Shaping a minibinder against MmcQ from Pediococcus acidilactici

The target, MmcQ, has the sequence: MAGEFAGKVRETYVALLKSIADQCFTFDNHAHVGQKWIVPANPKYFDVDQAFRENSTIIWKQTSNIKVNDLVYLYVTSPISAIRYKCLAVEVNIPQNYRDANIKMNKAMRIHLIRQYDKTQFALPVLKQYGVTTVRGPRHMPEQLAHYMQVRENDDDE

The starting binder, 69 residues long, is: QSSLSSDDLETLAVILYRVSQDPKIFKKFVKKLKENGFDNFVKTLEEFSKNGKKFTADDVEELFDEALQ

Predicted structure:
Amino acid sequence: MAGEFAGKVRETYVALLKSIADQCFTFDNHAHVGQKWIVPANPKYFDVDQAFRENSTIIWKQTSNIKVNDLVYLYVTSPISAIRYKCLAVEVNIPQNYRDANIKMNKAMRIHLIRQYDKTQFALPVLKQYGVTTVRGPRHMPEQLAHYMQVRENDDDE
Amino acid sequence: QSSLSSDDLETLAVILYRVSQDPKIFKKFVKKLKENGFDNFVKTLEEFSKNGKKFTADDVEELFDEALQ
């Protein structure tokens, strides 16, 4: 009884929040999710796990035409070899002049953590079933993989 | 069990993060929510924003749980 009523109230709030957000943003600031990308993260060069423990919004190297409100799925490379983080691009095309022995960054994006995944859930064997055999640079997320991940995310939210 | 879908949680995380980053938009958003009678949600939203504003999907679920109890 209470849970069923609360569910209806939650659905009403969601619809209202989306409507009010549309009134508060310009056409250029979409409230809706854009394109979906898989972007590699090399743990040898940057500790993304620690970065997200300290702050849910971080700077990330941008080498493709990622736009504000696109989703960025971080694939943490070997030895993890799995998608570990679902992020929202909240700022893009940030000029950078950063270089060290391992990283060169001329352009950056700001990404905000939406969801963290267990390291075994979306590992490379699963990704290969959807045609993602390597992640050497940014690439589009295949729609069937995105759908599969969304279904599994919904199951986890129960 | 009627919980928010992952799509809804994700969408709301986007919305609330964006709203929280611009004080003018936040003020307008809060005003419109109050005009629609959602004062308890606004109270919880303002508390979350003041206390860290992280708005991951987990934060959004927590916000709804607290605001709608």

The site has three parts. A helical target face offers nonpolar Y13, V14, L16, L17 and I20, flanked by positive R10 and K18, with F25 in the following loop. Target strands contribute K86, L88, V90 and H112 to R115, and another target helix adds polar Q150, E153 and N154. All structures and binding effects here are computed estimates that only experiments could confirm. Each step alters the working design, the best so far, which is initially the starting binder.

Step 1 makes Y17V+F64Q+L68V, and predicted binding is weaker. Binder Y17, in helix 1, lies against target V90 and H112, while F64 and L68 in helix 4 cover the area around target Y13. The variant has no reliable pose, but all three replacements shed nonpolar surface, a plausible cost. It is set aside.

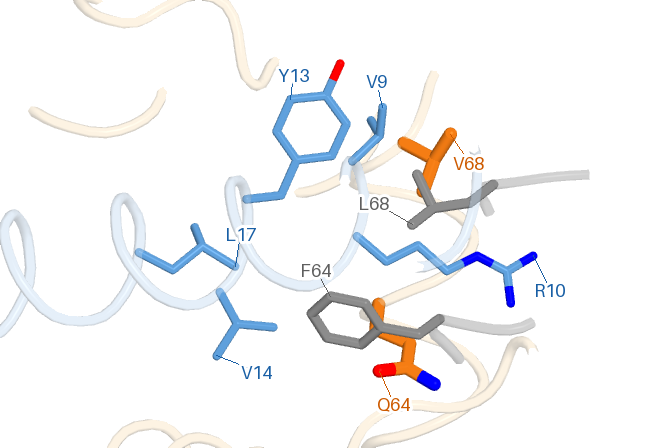
F64Q and L68V near target R10, Y13 and L17, with old side chains gray, new ones orange and target residues blue. These views use one predicted model apiece and draw its polar contacts as dashes; the description keeps to bonds found in a majority of the models.

Step 2, Y17Q+K32L, is predicted to be damaging, and the model cannot place the variant with confidence. Binder K32 in helix 2 rests on target I20 and hydrogen-bonds to target Q23. Leucine cannot make that bond and glutamine lacks the ring of binder Y17, so either loss could matter.

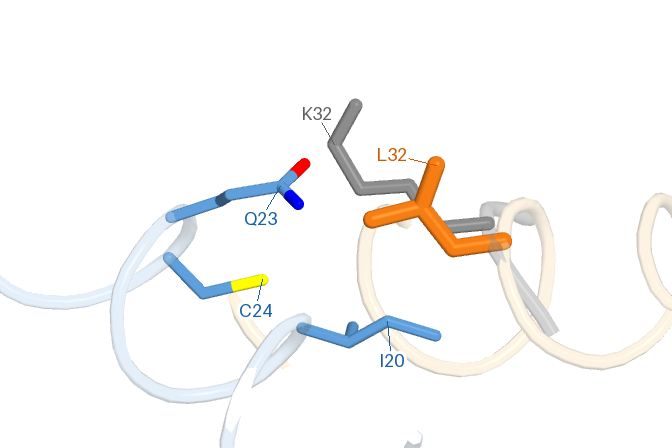
K32L, laid onto the earlier pose, beside target I20, Q23 and C24.

With D8W+T11F+F64R in step 3, predicted binding is weaker and the pose uncertain. Binder D8 forms a salt bridge with target K18, which binder T11 also touches. Aromatic replacements give up that charge pairing, while arginine at binder position 64 would bring a positive charge near target R10 and nonpolar L17.

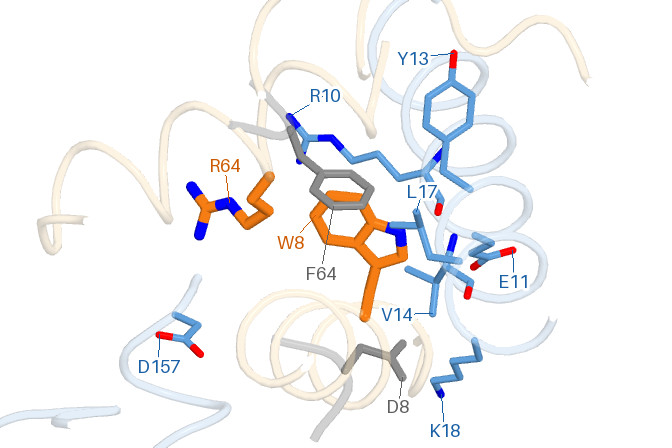
F64R and D8W, laid onto the earlier pose, near target R10, V14, L17 and K18.

Step 4 tries F29I+F38Y, which is predicted to be damaging and yields no dependable complex. Binder F29 in helix 2 covers target I20, A21 and C24, and loop residue F38 meets target Y13 and L16. Isoleucine may reach less far, or the added hydroxyl may suit its nonpolar surroundings poorly.

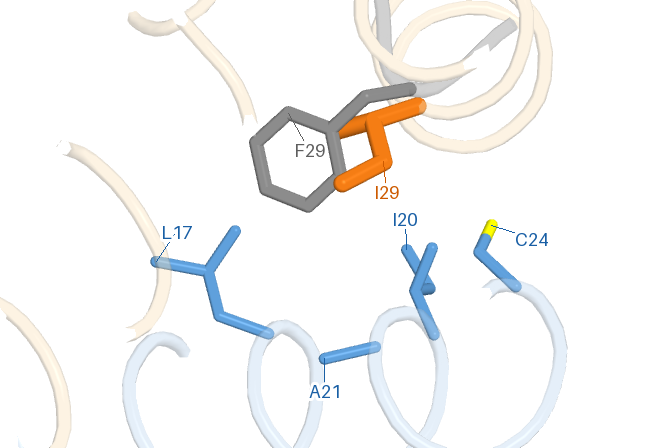
F29I beside target L17, I20, A21 and C24.

In step 5, S6Q+E10I+F41R gives weaker predicted binding, again without a trustworthy pose. Binder S6 hydrogen-bonds to target R115, Q150 and E153, and binder E10 pairs with target K86. The changes enlarge the first, neutralize the second and put a charge where binder F41, in helix 3, contacts target Y13 and L17. Any of these could be responsible.

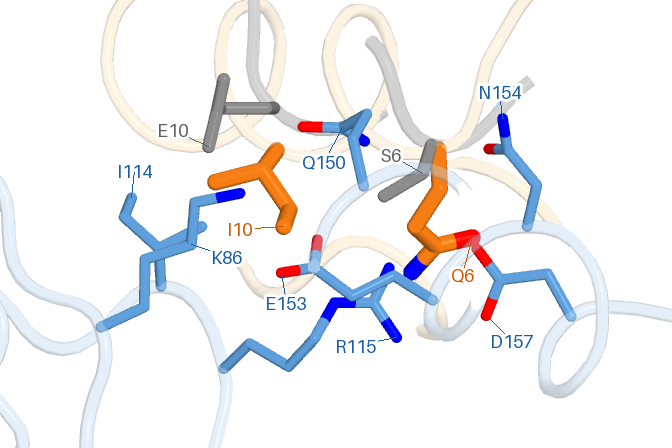
E10I and S6Q, laid onto the earlier pose, near target K86, R115, Q150 and E153.

Step 6 makes F41W alone, and it is predicted to be damaging. Tryptophan remains aromatic, yet the variant finds no convincing position on the target. The space beside target Y13 and L17, or within the binder itself, may not accept the larger ring.

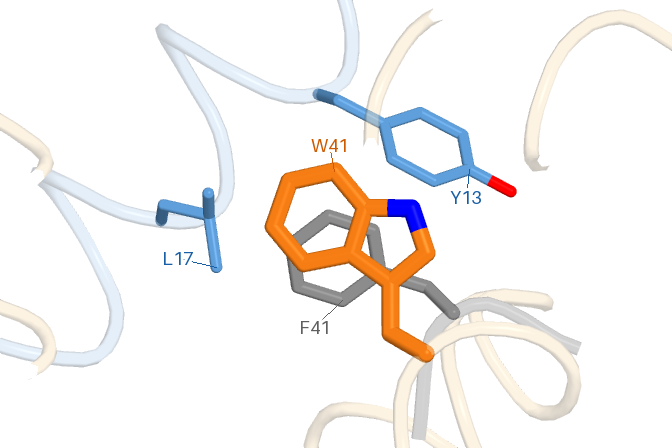
F41W, laid onto the earlier pose, beside target Y13 and L17.

For K54M+F64Y in step 7, predicted binding is weaker and the placement unresolved. Binder loop residue K54 touches target S56 and bonds to target H112 through the backbone, which methionine could also do. Tyrosine would add a hydroxyl near target V14 and L17. Every F64 replacement tried has added polarity, though always alongside other changes.

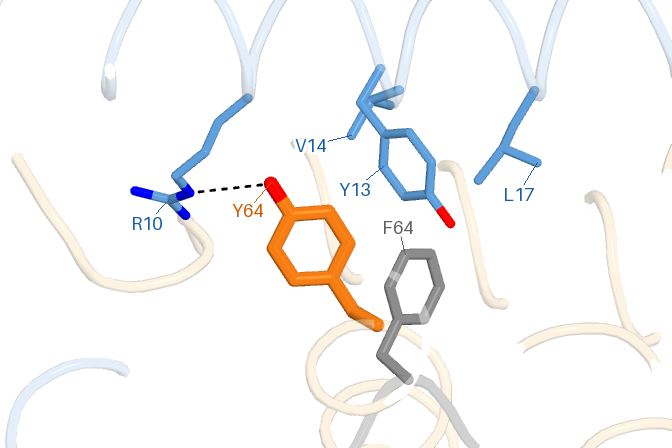
F64Y among target R10, Y13, V14 and L17.

Step 8, E10R+F29K+F41P, is predicted to be damaging, with no reliable pose to inspect. Arginine reverses the binder's charge opposite target K86, lysine brings a charge to the patch around target I20, and proline removes a contact with target L17 while risking distortion of binder helix 3.

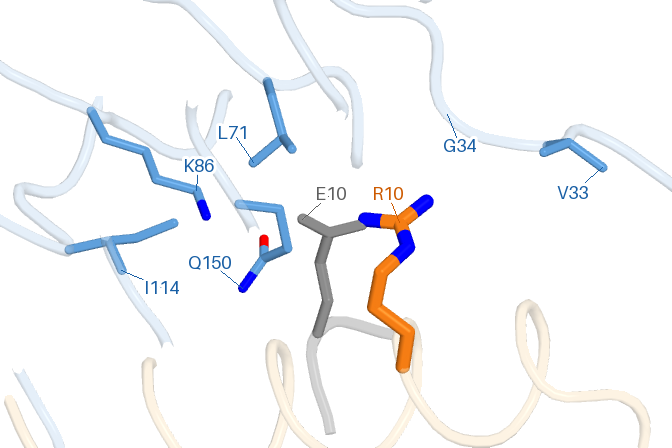
E10R near target K86, I114 and Q150.

Step 9 alters helix 4 with A57S+D65P+L68F, and predicted binding is weaker. Binder A57 shares a backbone hydrogen bond with target I114, D65 forms a salt bridge with target R10, and L68 touches target V9, R10 and Y13. Proline removes that charge and may bend the helix, but the uncertain pose leaves the cause open. The starting binder remains the working design.

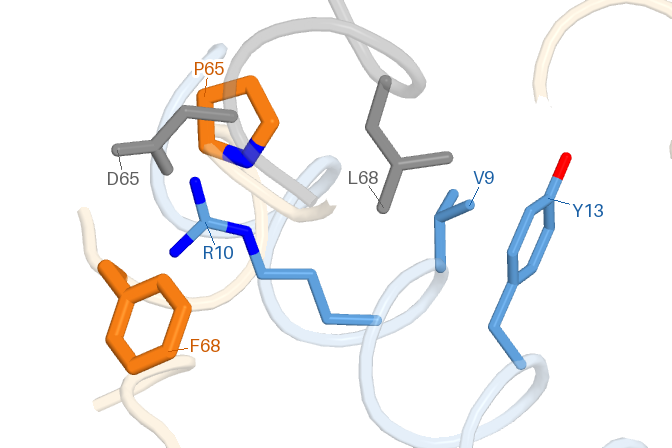
L68F and D65P, laid onto the earlier pose, near target V9, R10 and Y13.

Step 10 makes T11E, and predicted binding is stronger. Threonine in binder helix 1 only rests against target K18, whereas glutamate keeps that contact and adds a salt bridge, the likely source of the gain. Binder D8 loses its own bridge to that lysine and some nonpolar contacts lapse, while binder S6 and D7 gain hydrogen bonds to target D157 and N154, respectively. T11E enters the working design.

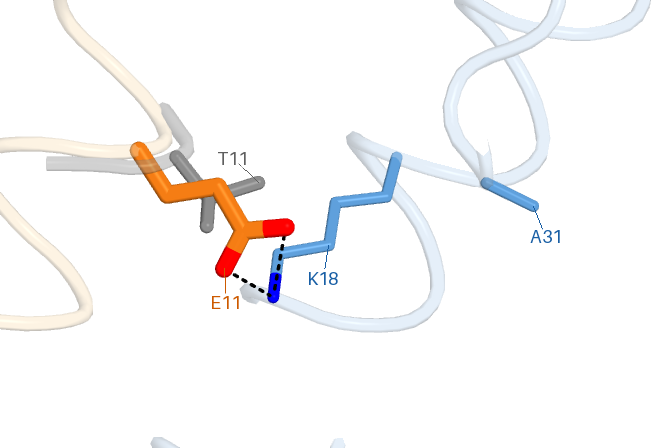
T11E beside target K18 and A31.

Step 11, S2I+R18K+F38M, is predicted to be advantageous. Binder S2 only grazes target R10, but I2 lies against target G3 and G7 and makes a backbone hydrogen bond with that arginine. Binder K18 keeps the contact with target F25 and adds a hydrogen bond to target N69. Flexible binder M38 stays on target Y13 and L16, exchanging I20 for L17. The bridge from binder D8 to target K18 also returns. No single change can be credited, and all three are kept.

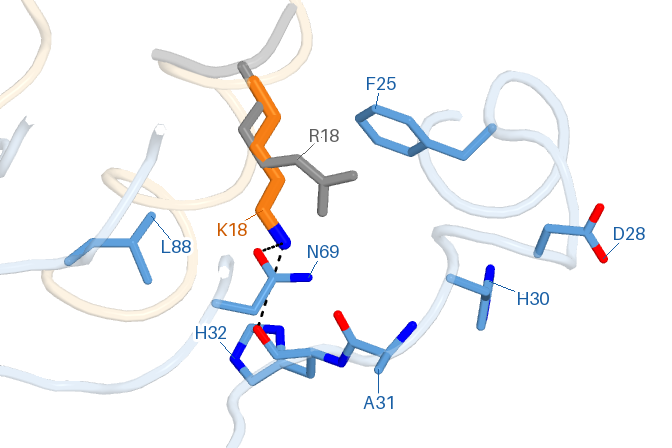
R18K near target F25, H30, A31 and N69.

With D7E+L68F in step 12, predicted binding is stronger. Binder E7 still touches target Q150, although the hydrogen bonds of D7 to target Q150 and N154 give way to a backbone bond with N154. Binder F68 meets target Y13 as leucine did, perhaps with a broader surface. The contacts do not clearly explain the gain, but they are carried forward with both changes. L68F may therefore not have been the problem in step 9.

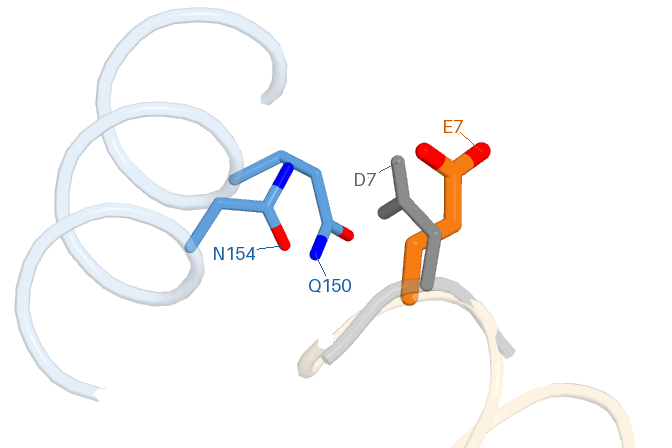
D7E beside target Q150 and N154.

Step 13 tries E7W+Y17F, which is predicted to be damaging. Binder W7 keeps the earlier contacts and also leans on target N154, while binder F17 still meets target V90 and H112. No contact disappears to explain the decline. The lost charge or lost hydroxyl may matter, and the working design retains both.

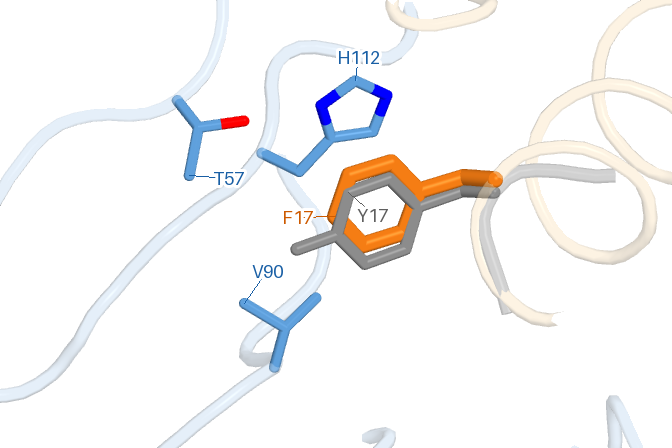
Y17F near target T57, V90 and H112.

After Q1M+A57S in step 14, predicted binding is much weaker. Binder residue 1 has no steady target contact in either form. Binder S57 keeps the backbone bond to target I114 and adds a hydrogen bond to the same backbone, while binder I25 loses touch with target C24. These shifts hardly explain so large a drop. A57S has now appeared in two rejected variants, making it a suspect, though it is never tested alone.

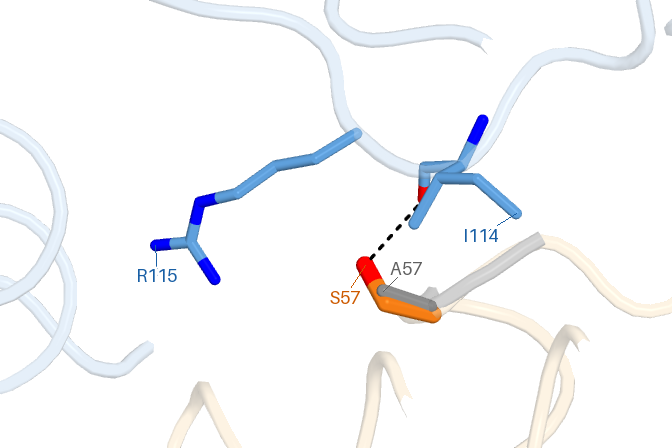
A57S beside target I114 and R115.

Step 15, L4M+I15L+K54Q, is predicted to be severely damaging, and no credible pose emerges. Beforehand, binder L4 only brushes the target, I15 rests on target K18, and K54 contacts target S56 and H112. Altered side-chain shape or the loss of the binder's lysine, shared with step 7, could contribute.

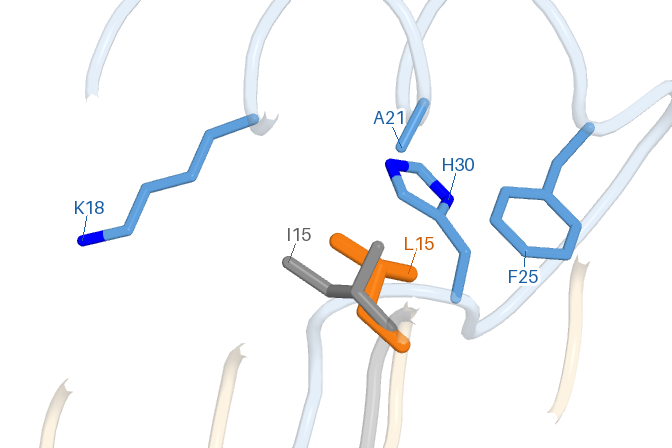
I15L, laid onto the earlier pose, near target K18, A21 and F25.

Step 16 makes E10D, and predicted binding is stronger. By now binder E10 forms salt bridges with both target K86 and R115. Aspartate preserves them, still touches target I114 and remains near the like charge of target E153. With no new contact to account for the gain, one possibility is that the shorter side chain pays less to be held in place. E10D is kept.

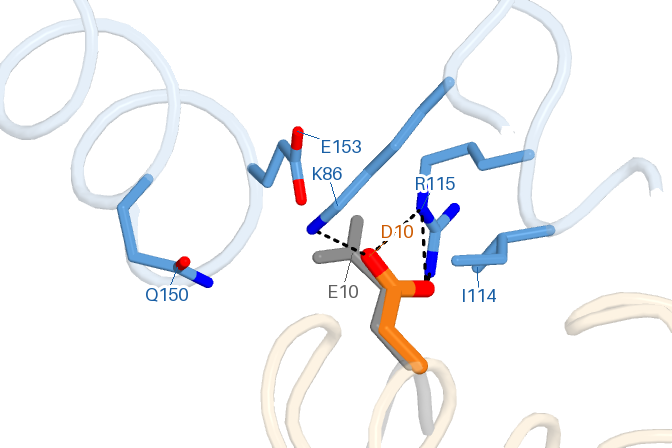
E10D among target K86, I114, R115 and E153.

In step 17, S3K+S6A+L33V is predicted to be advantageous. Binder residue 3 loses a backbone hydrogen bond and now only grazes target R10. Binder A6 retains the backbone bonds of S6 to target R115 and N154 and adds one to target D157, suggesting that the hydroxyl is dispensable here. Binder V33 in helix 2 covers target L17 and I20 as leucine did, while binder M38 leaves target L16. The three changes join the working design, their separate effects unknown.

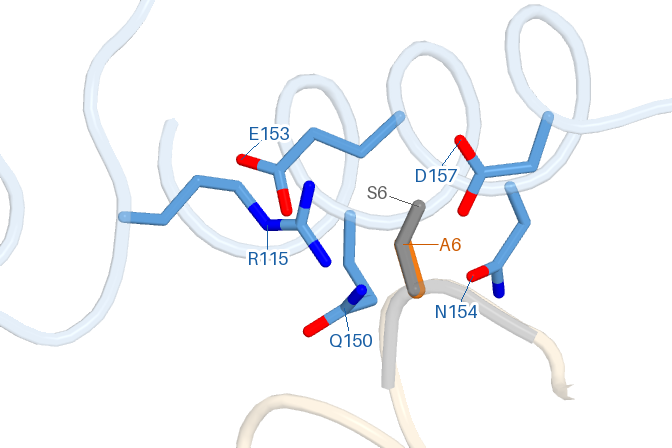
S6A near target R115, E153, N154 and D157.

Step 18 makes L9F, and predicted binding is far weaker. Both side chains in binder helix 1 scarcely reach target R115, and the only contact lost is between binder I25 and target C24. The interface offers little explanation, so the bulkier ring may instead disturb the binder's own packing. Leucine stays.

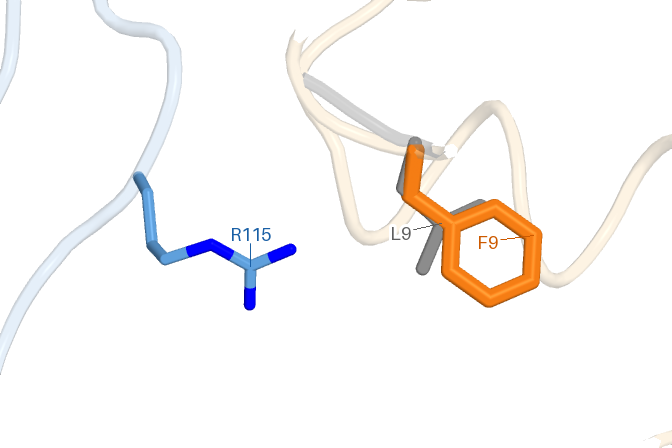
L9F beside target R115.

Step 19, V14L+V19L, is predicted to be damaging. Binder V14 sits against target A31, L88 and I114. Leucine loses I114 but reaches target H32, V33 and N69, while binder L19 touches target F25 as valine did. Binder A6 and E7 lose backbone bonds to target R115, D157 and N154. The larger side chains may shift helix 1, at a cost that the new contacts do not repay.

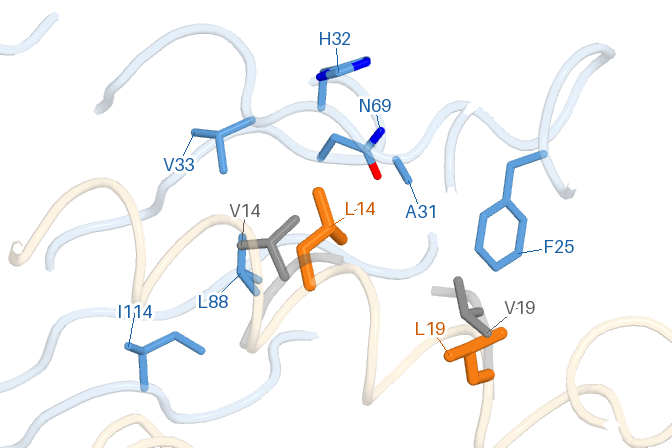
V14L and V19L near target F25, A31, V33, L88 and I114.

The best design is the one reached in step 17. It carries S2I+S3K+S6A+D7E+E10D+T11E+R18K+L33V+F38M+L68F, has a confidently modelled interface, and its predicted binding is much stronger than that of the start.

Its sequence is: QIKLSAEDLDELAVILYKVSQDPKIFKKFVKKVKENGMDNFVKTLEEFSKNGKKFTADDVEELFDEAFQ

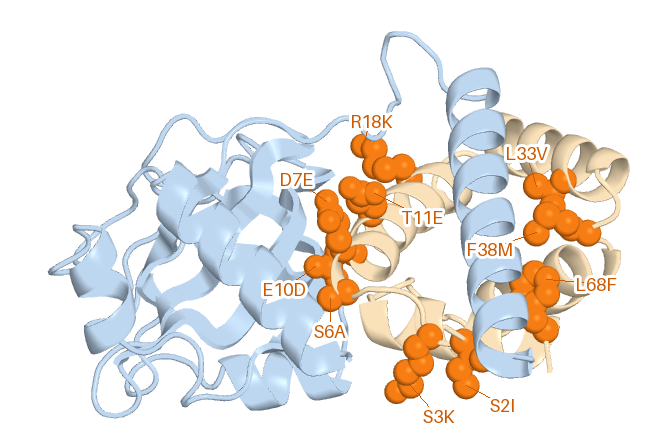
The final complex, with the target pale blue, the binder pale orange and side chains that differ from the start as orange spheres.

Against this target, the predictions favor acidic side chains on binder helix 1: D8 and E11 facing target K18, and a short D10 between target K86 and R115. The changes at binder positions 10 and 11 are the gains demonstrated singly. Small binder A6, with E7 beside it, suits the backbone bonding around target N154, and binder K18 reaches target N69.

The predictions also favor nonpolar cover for the target face from Y13 to C24, supplied by binder L12, F29, V33, M38, F41, F64 and F68. Against the target strands, they favor compact binder V14, aromatic Y17, and a backbone from binder K54 to A57 that bonds to target H112 and I114. They argue against extra bulk at binder positions 9 and 41. Less certainly, since these changes came in groups, they argue against enlarging binder V14 or V19, replacing A57 with serine, removing the acidic groups of helix 1, or bringing polar side chains onto the nonpolar face.